Q: What surface does this nanobody cover?

A: It covers a patch of helix, strand and loop on a ketosteroid isomerase homolog from Pseudomonadota. All structures and outcomes here are computed predictions, not measurements.

Q: The target sequence is MNIEIIHLTSQWDKSVANCDSGSLAKDYIENVEVFDIGTQLVGCEKYKALWNSCFPYFGKSPKVSRRKVKLYAGNDLAFMHFYSKVSGSKIANPDEQPWCRTTVCFQKLSGEWFVVHEHVSMPIDFEKGVPALIMGEP

The starting binder, numbered sequentially rather than by an antibody scheme, is EVQLVESGGGLVQAGESLRLSCAASGSIPHILYMGWYRQPPGKQREGVAAISNDDRTYYAESVKGRFAISKANAKNTVYLQMNSLRPEDTAVYYCKVLVMYFLYWGQGTQVTVSS

Predicted complex (target, then binder):
């Protein structure tokens, strides 16, 4: 279990809870590529802007929940994947909210770990053309 | 805060039509899809129709050809036109919206179809 990546992830969760996009992106490379559910983006400034657009909808002290976390780490490359959900005081019926599937890719640069890629998805129902929502416990 | 208000339900006879409306409060960015679900008496909630941000539509088999979903983006409103209603369409109808990563739904509106 890579202690450095666990610590980075914990700090990320605290940044979400504080609704602080600057702190949230502190361990992301400047030209990070993010594939998100509804868009894709390149760069920390766009990543921060995406989160700033989300924070008003979470309410106070949003919390990140993860399930089935798997971490694969070598000396200078790592990736982690899990199911994830954000809760908050403005999010109704938290047990009835869907899970996302998330993969985070890390690279160790000059002795420090950085996020180089993040992918967040929901499955698609191909017949219906809408998300095939992951409900309950994944 | 996102709030959904459904309207247009009521009591009708078989073969008649109803039009449901669901208005979402305020300016709501990042809507991925809007849809209608229903809960028949004593049964689980089931999907009825959905419309994506790019106007793709889905219909449950039981309502294809009878129901039509549409939206008015300027009003953040989704509509369900229900034609040729049958007693088995009796249910509480819920509007659901996927905003970014979260589902929102309203309190529901009752539709009752008598024979």
């Amino acid at each position: 279990m890579n202690i450095e990546i666990i610590h980075l992830t914990s700090q990320w969760d605290k940044s979400v809870a504080n609704c602080d996009s600057g702190s949230l992106a502190k361990d992301y490379i400047e030209n990070v590529e993010v594939f998100d559910i509804g868009t894709q983006l390149v760069g920390c400034e766009k990543y921060k802007a995406l989160w700033n657009s989300c924070f008003p909808y979470f309410g106070k002290s949003p919390k990140v929940s993860r399930r089935k976390v798997k971490l694969y780490a070598g000396n200078d490359l790592a990736f982690m994947h899990f199911y994830s959900k954000v809760s908050g005081s403005k999010i109704a019926n938290p047990d009835e909210q869907p899970w996302c599937r998330t993969t985070v890719c890390f690279q160790k640069l000059s002795g420090e770990w950085f996020v180089v890629h993040e992918h967040v998805s929901m499955p698609i129902d191909f017949e219906k053309g809408v998300p095939a929502l992951i409900m309950g416990e994944p | 805060e996102v709030q959904l208000v459904e309207s247009g339900g009521g009591l009708v006879q078989a073969g008649e039509s109803l039009r449901l409306s669901c208005a979402a409060s305020g300016s709501i960015p990042h809507i991925l899809y809007m849809g209608w679900y229903r809960q028949p008496p004593g049964k689980q909630r089931e999907g009825v129709a959905a419309i994506s941000n790019d106007d793709r539509t889905y219909y449950a088999e039981s309502v294809k050809g009878r129901f039509a979903i549409s939206k008015a983006n300027a009003k953040n409103t989704v509509y369900l036109q229900m034609n040729s209603l049958r007693p088995e369409d009796t249910a509480v109808y819920y509007c659901k919206v996927l905003v970014m990563y979260f589902l929102y739904w309203g309190q529901g509106t009752q539709v009752t179809v008598s024979s």

How would T to S at position 57, in CDR2, change the interaction? The threonine grazes target K128.

A: It likely wouldn't change it. Serine makes no lasting contact, and the old one seems too marginal to matter.

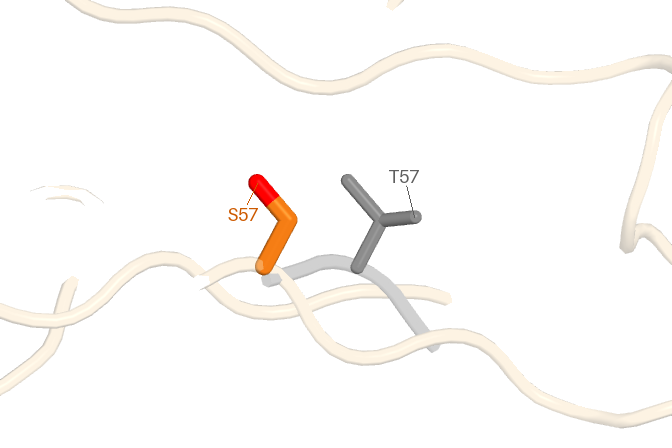
T to S at position 57, with no target residue close enough to draw; close-ups show old side chains gray, new ones orange and target residues blue. Each close-up shows one of several predicted models, with close polar atoms joined by dashes; the description keeps to bonds found in a majority of the models.

Q: In CDR3, L103 rests against target P98 and L133, and its backbone hydrogen-bonds to Q97. What's the verdict on L to F at position 103?

A: Unfavorable: weaker predicted binding. No reliable pose emerges, so it is only a guess that the ring fits badly.

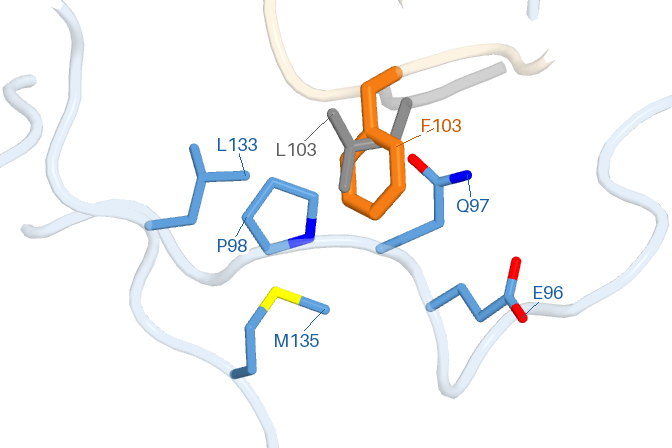
L to F at position 103, near target Q97, P98 and L133.

Q: Y101, also in CDR3, hydrogen-bonds to target D36 and touches I37 and C100. After Y to Q at position 101, how well does it bind?

A: Predictably hard to tell apart: the modelled binding is about the same. Glutamine keeps only the C100 contact, so that hydrogen bond appears dispensable.

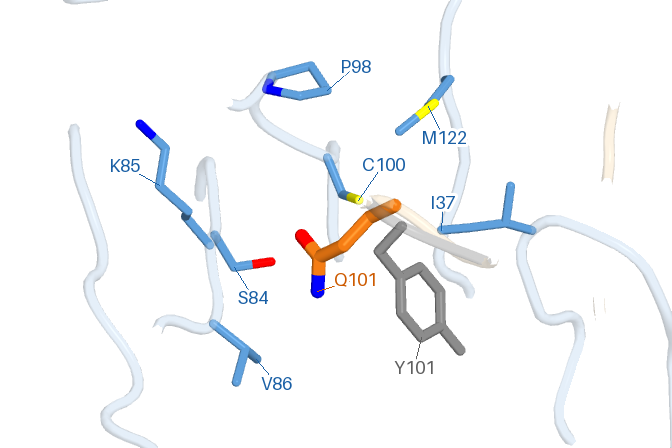
Y to Q at position 101, near target I37, V86 and C100.

Q: Y58, in CDR2, leans on target K128. Which direction does binding move with Y to F at position 58?

A: It is predicted to stay flat. Phenylalanine touches target K128, G129 and V130, suggesting the hydroxyl adds little.

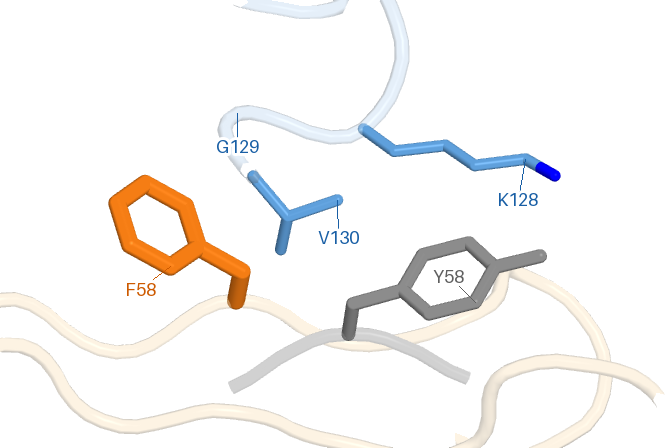
Y to F at position 58, near target K128, G129 and V130.

Q: How would L to D at position 103 change things, replacing the leucine against target P98 and L133?

A: It is expected to weaken binding. The pose is uncertain, but a charge plausibly suits these nonpolar neighbours poorly.

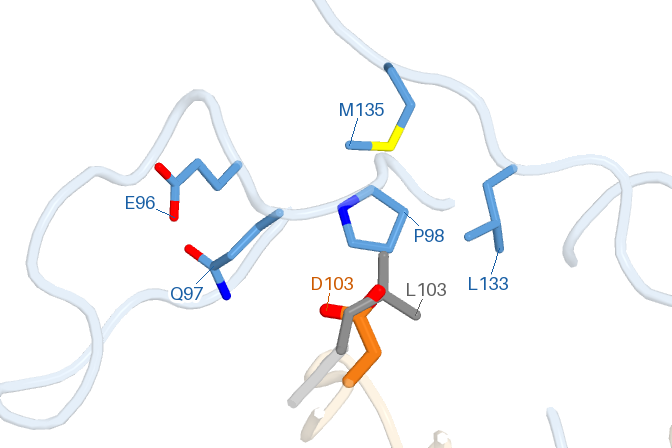
L to D at position 103, near target Q97, P98 and L133.

Q: What about A to V at position 50 with Y to W at position 58? In CDR2, the alanine has no steady contact, while the tyrosine meets target K128.

A: Favorable: stronger predicted binding, making this mutant the current lead. V50 brushes target K128 and V130, while W58 lies against E127 and K128 and hydrogen-bonds to E127. Some CDR3 contacts loosen. The larger ring may grip this loop better, but neither edit is isolated.

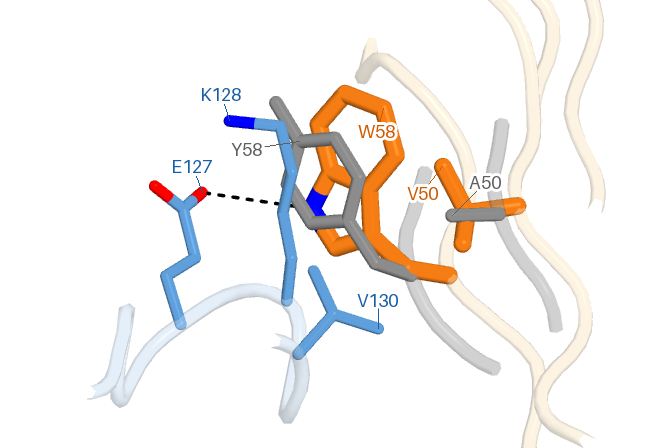
A to V at position 50 and Y to W at position 58, near target E127, K128 and V130.

Q: Y33, in CDR1, now covers target V130 and P131. How well does it bind after Y to K at position 33?

A: Less well than the current lead, by prediction. Lysine keeps V130 and hydrogen-bonds to P131's backbone, but no longer packs against that proline. A ring probably suits it better.

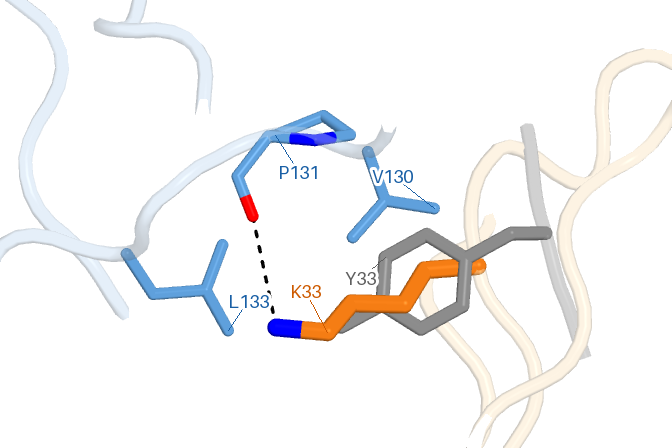
Y to K at position 33, near target V130, P131 and L133.

Q: R56, in CDR2, just reaches target G129. Where does binding go with R to Q at position 56?

A: Nowhere, in the prediction. Glutamine loses that faint contact, which apparently contributes little.

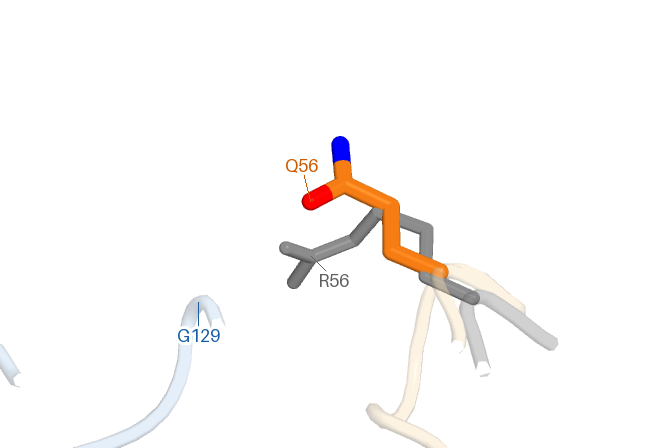
R to Q at position 56, near target G129.

Q: How would Y to V at position 33 with L to Y at position 98 change the interaction? Y33 touches target V130 and P131; L98, in CDR3, touches P131 and L133.

A: They are predicted to weaken it. Y98 keeps both partners, while V33 holds only V130. Lost proline packing could explain it, though either edit may be responsible.

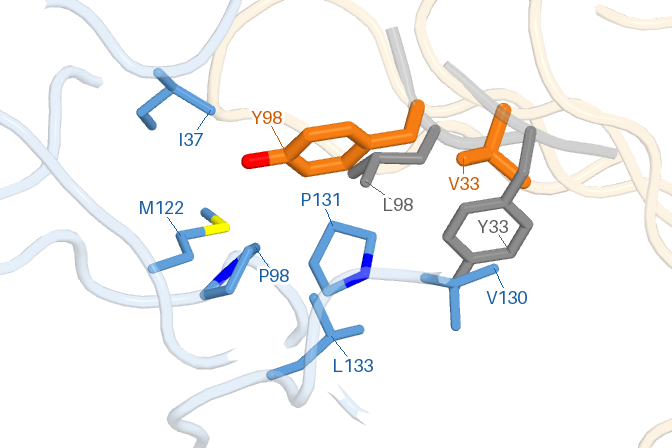
Y to V at position 33 and L to Y at position 98, near target V130, P131 and L133.

Q: F102, in CDR3, sits against target F58, V86 and I91. What's the verdict on F to M at position 102?

A: Indifferent: no real predicted change. Methionine retains F58 and I91, so a flexible hydrophobic chain seems an adequate substitute.

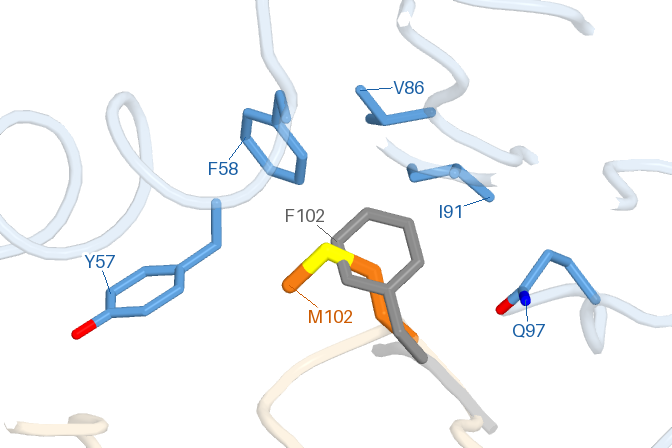
F to M at position 102, near target F58, V86 and I91.

Q: How does it bind after F to S at position 102 with L to W at position 103? F102 has those same partners; L103 touches target L133 and bonds to Q97 through its backbone.

A: Far less well, the prediction says, and no dependable pose appears. Serine may leave a hydrophobic gap and tryptophan may crowd its site, but their effects can't be separated.

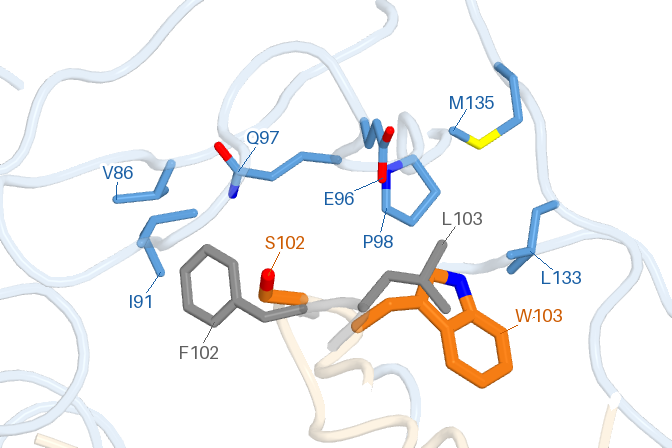
F to S at position 102 and L to W at position 103, near target I91, P98 and L133.

Q: Which way does binding move with Y to L at position 101, replacing the tyrosine that bonds to target D36 and touches I37 and C100?

A: Downward, as modelled. Leucine touches target I37, C100 and M122, but not D36. Glutamine also lost D36 and was tolerated in the starting binder, so the trouble may be a wholly nonpolar group near that acid.

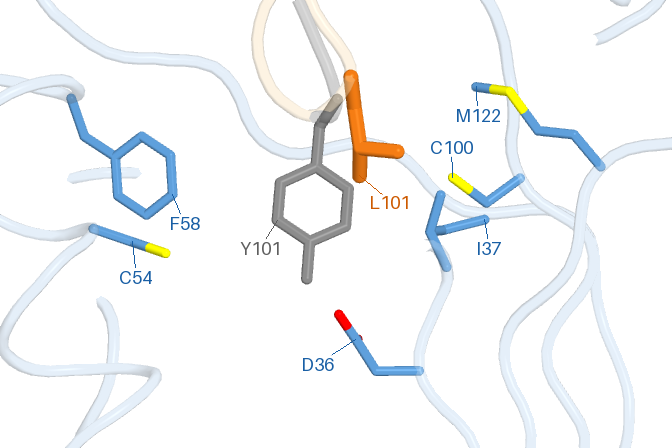
Y to L at position 101, near target D36, I37, C100 and M122.

Q: H30, in CDR1, has no stable target contact. How would H to N at position 30 change the interaction?

A: No change is expected. Asparagine finds no partner either.

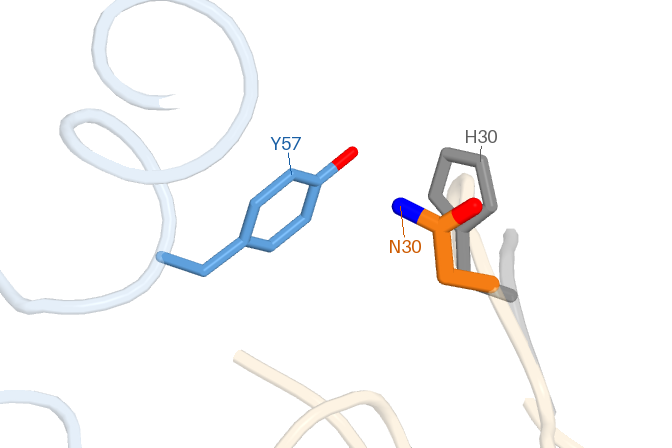
H to N at position 30, near target Y57.

Q: M100, in CDR3, only skims target D36, I37 and M122. What's the verdict on M to W at position 100?

A: Favorable: predicted binding strengthens, and this becomes the current lead. Tryptophan nestles against target L50, W51, C54 and F58 and hydrogen-bonds to D36, a bond binder Y101 gives up. Binder H30 also bonds to target S53. The indole probably fills space methionine left empty while offering the acid an NH.

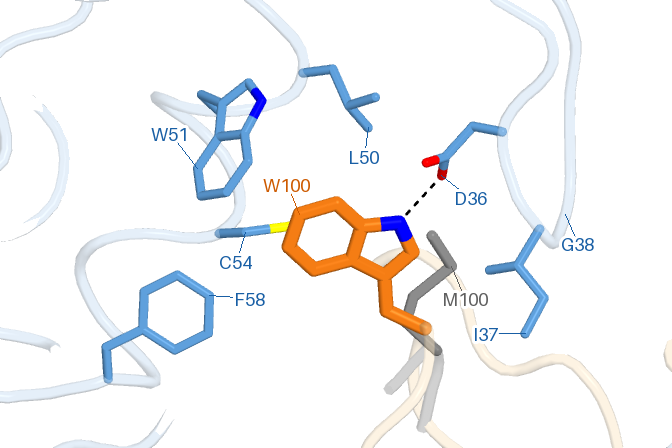
M to W at position 100, near target D36, L50, W51, C54 and F58.

Q: How does it bind after Y to V at position 33 with L to Q at position 103? Y33 covers target V130 and P131; L103 meets Q97, P98 and L133.

A: Less well, computationally. V33 again loses P131. Q103 keeps Q97 and L133 and hydrogen-bonds to target E96's backbone, but loses P98. Either lost proline contact might account for the decline.

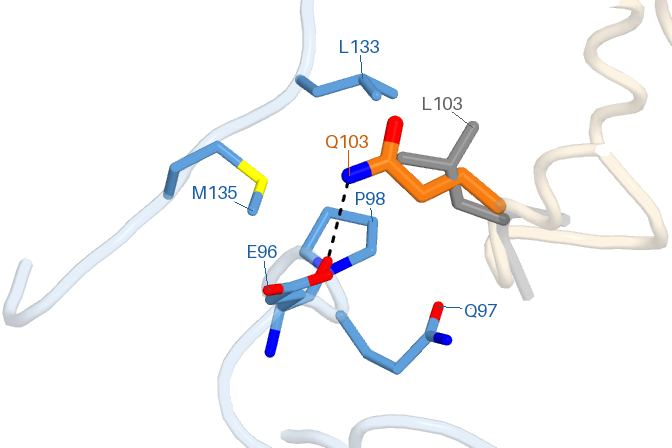
L to Q at position 103, near target E96, Q97, P98 and L133.

Q: Y101 now lies against target I37, V86 and C100. Which direction does binding move with Y to R at position 101?

A: Upward in the prediction, so the current lead takes this edit. Arginine forms a salt bridge with target D36 and runs along C100 and V120. It likely supplies the complementary charge that tyrosine, glutamine and leucine lack.

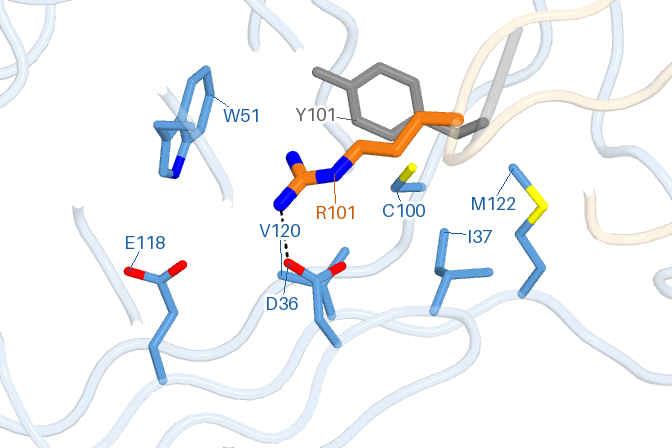
Y to R at position 101, near target D36, C100 and V120.

Q: How would L to I at position 32 with F to L at position 102 change the interaction? L32, in CDR1, touches target I37; F102 touches F58, V86 and I91.

A: They are predicted to strengthen it, and both carry forward. I32 adds target P131, while L102 trades V86 for Y57. Binder P29 and V99 also gain contacts with target Y57, though binder S27 loses one. The loops may settle more snugly, but neither edit can claim the credit alone.

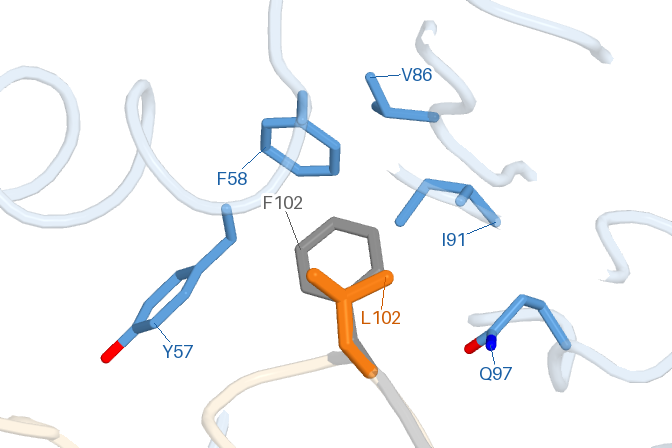
F to L at position 102, near target Y57, F58, V86 and I91.

Q: Which design is best overall?

A: That last mutant, with a confidently modelled interface and far stronger predicted binding than the start. It carries I32, V50, W58, W100, R101 and L102.

Its sequence is EVQLVESGGGLVQAGESLRLSCAASGSIPHIIYMGWYRQPPGKQREGVAVISNDDRTWYAESVKGRFAISKANAKNTVYLQMNSLRPEDTAVYYCKVLVWRLLYWGQGTQVTVSS

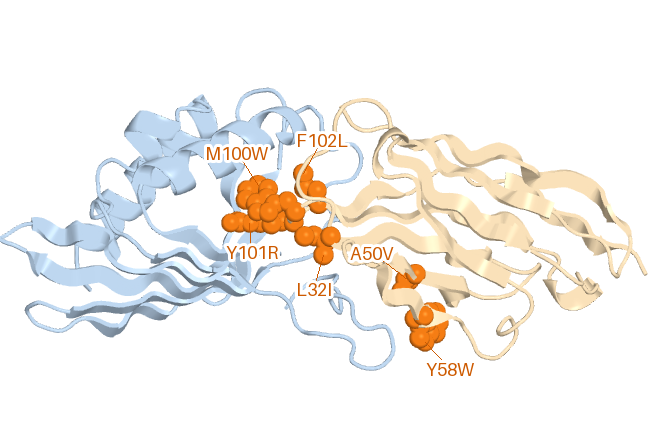
The final complex, with the target pale blue, the binder pale orange and side chains that differ from the start as orange spheres.

Q: What does this target want from a binder?

A: The predictions favor a CDR3 that combines hydrophobic packing with partners for target D36. That means tryptophan at binder position 100, against the target's W51, C54 and F58, and arginine at 101 for the salt bridge. Position 102 suits a sizeable hydrophobic residue, and 103 favors leucine against target P98 and L133.

Elsewhere, they favor keeping binder Y33 on target P131. Binder W58 with V50, and I32 with L102, are supported only as pairs. The conservative edits at binder positions 30, 56 and 57 make little difference.

They argue against leucine at 101, lysine at 33, and phenylalanine or aspartate at 103. Valine at 33, serine at 102 and other replacements at 103 are suspect too, though seen only in combinations.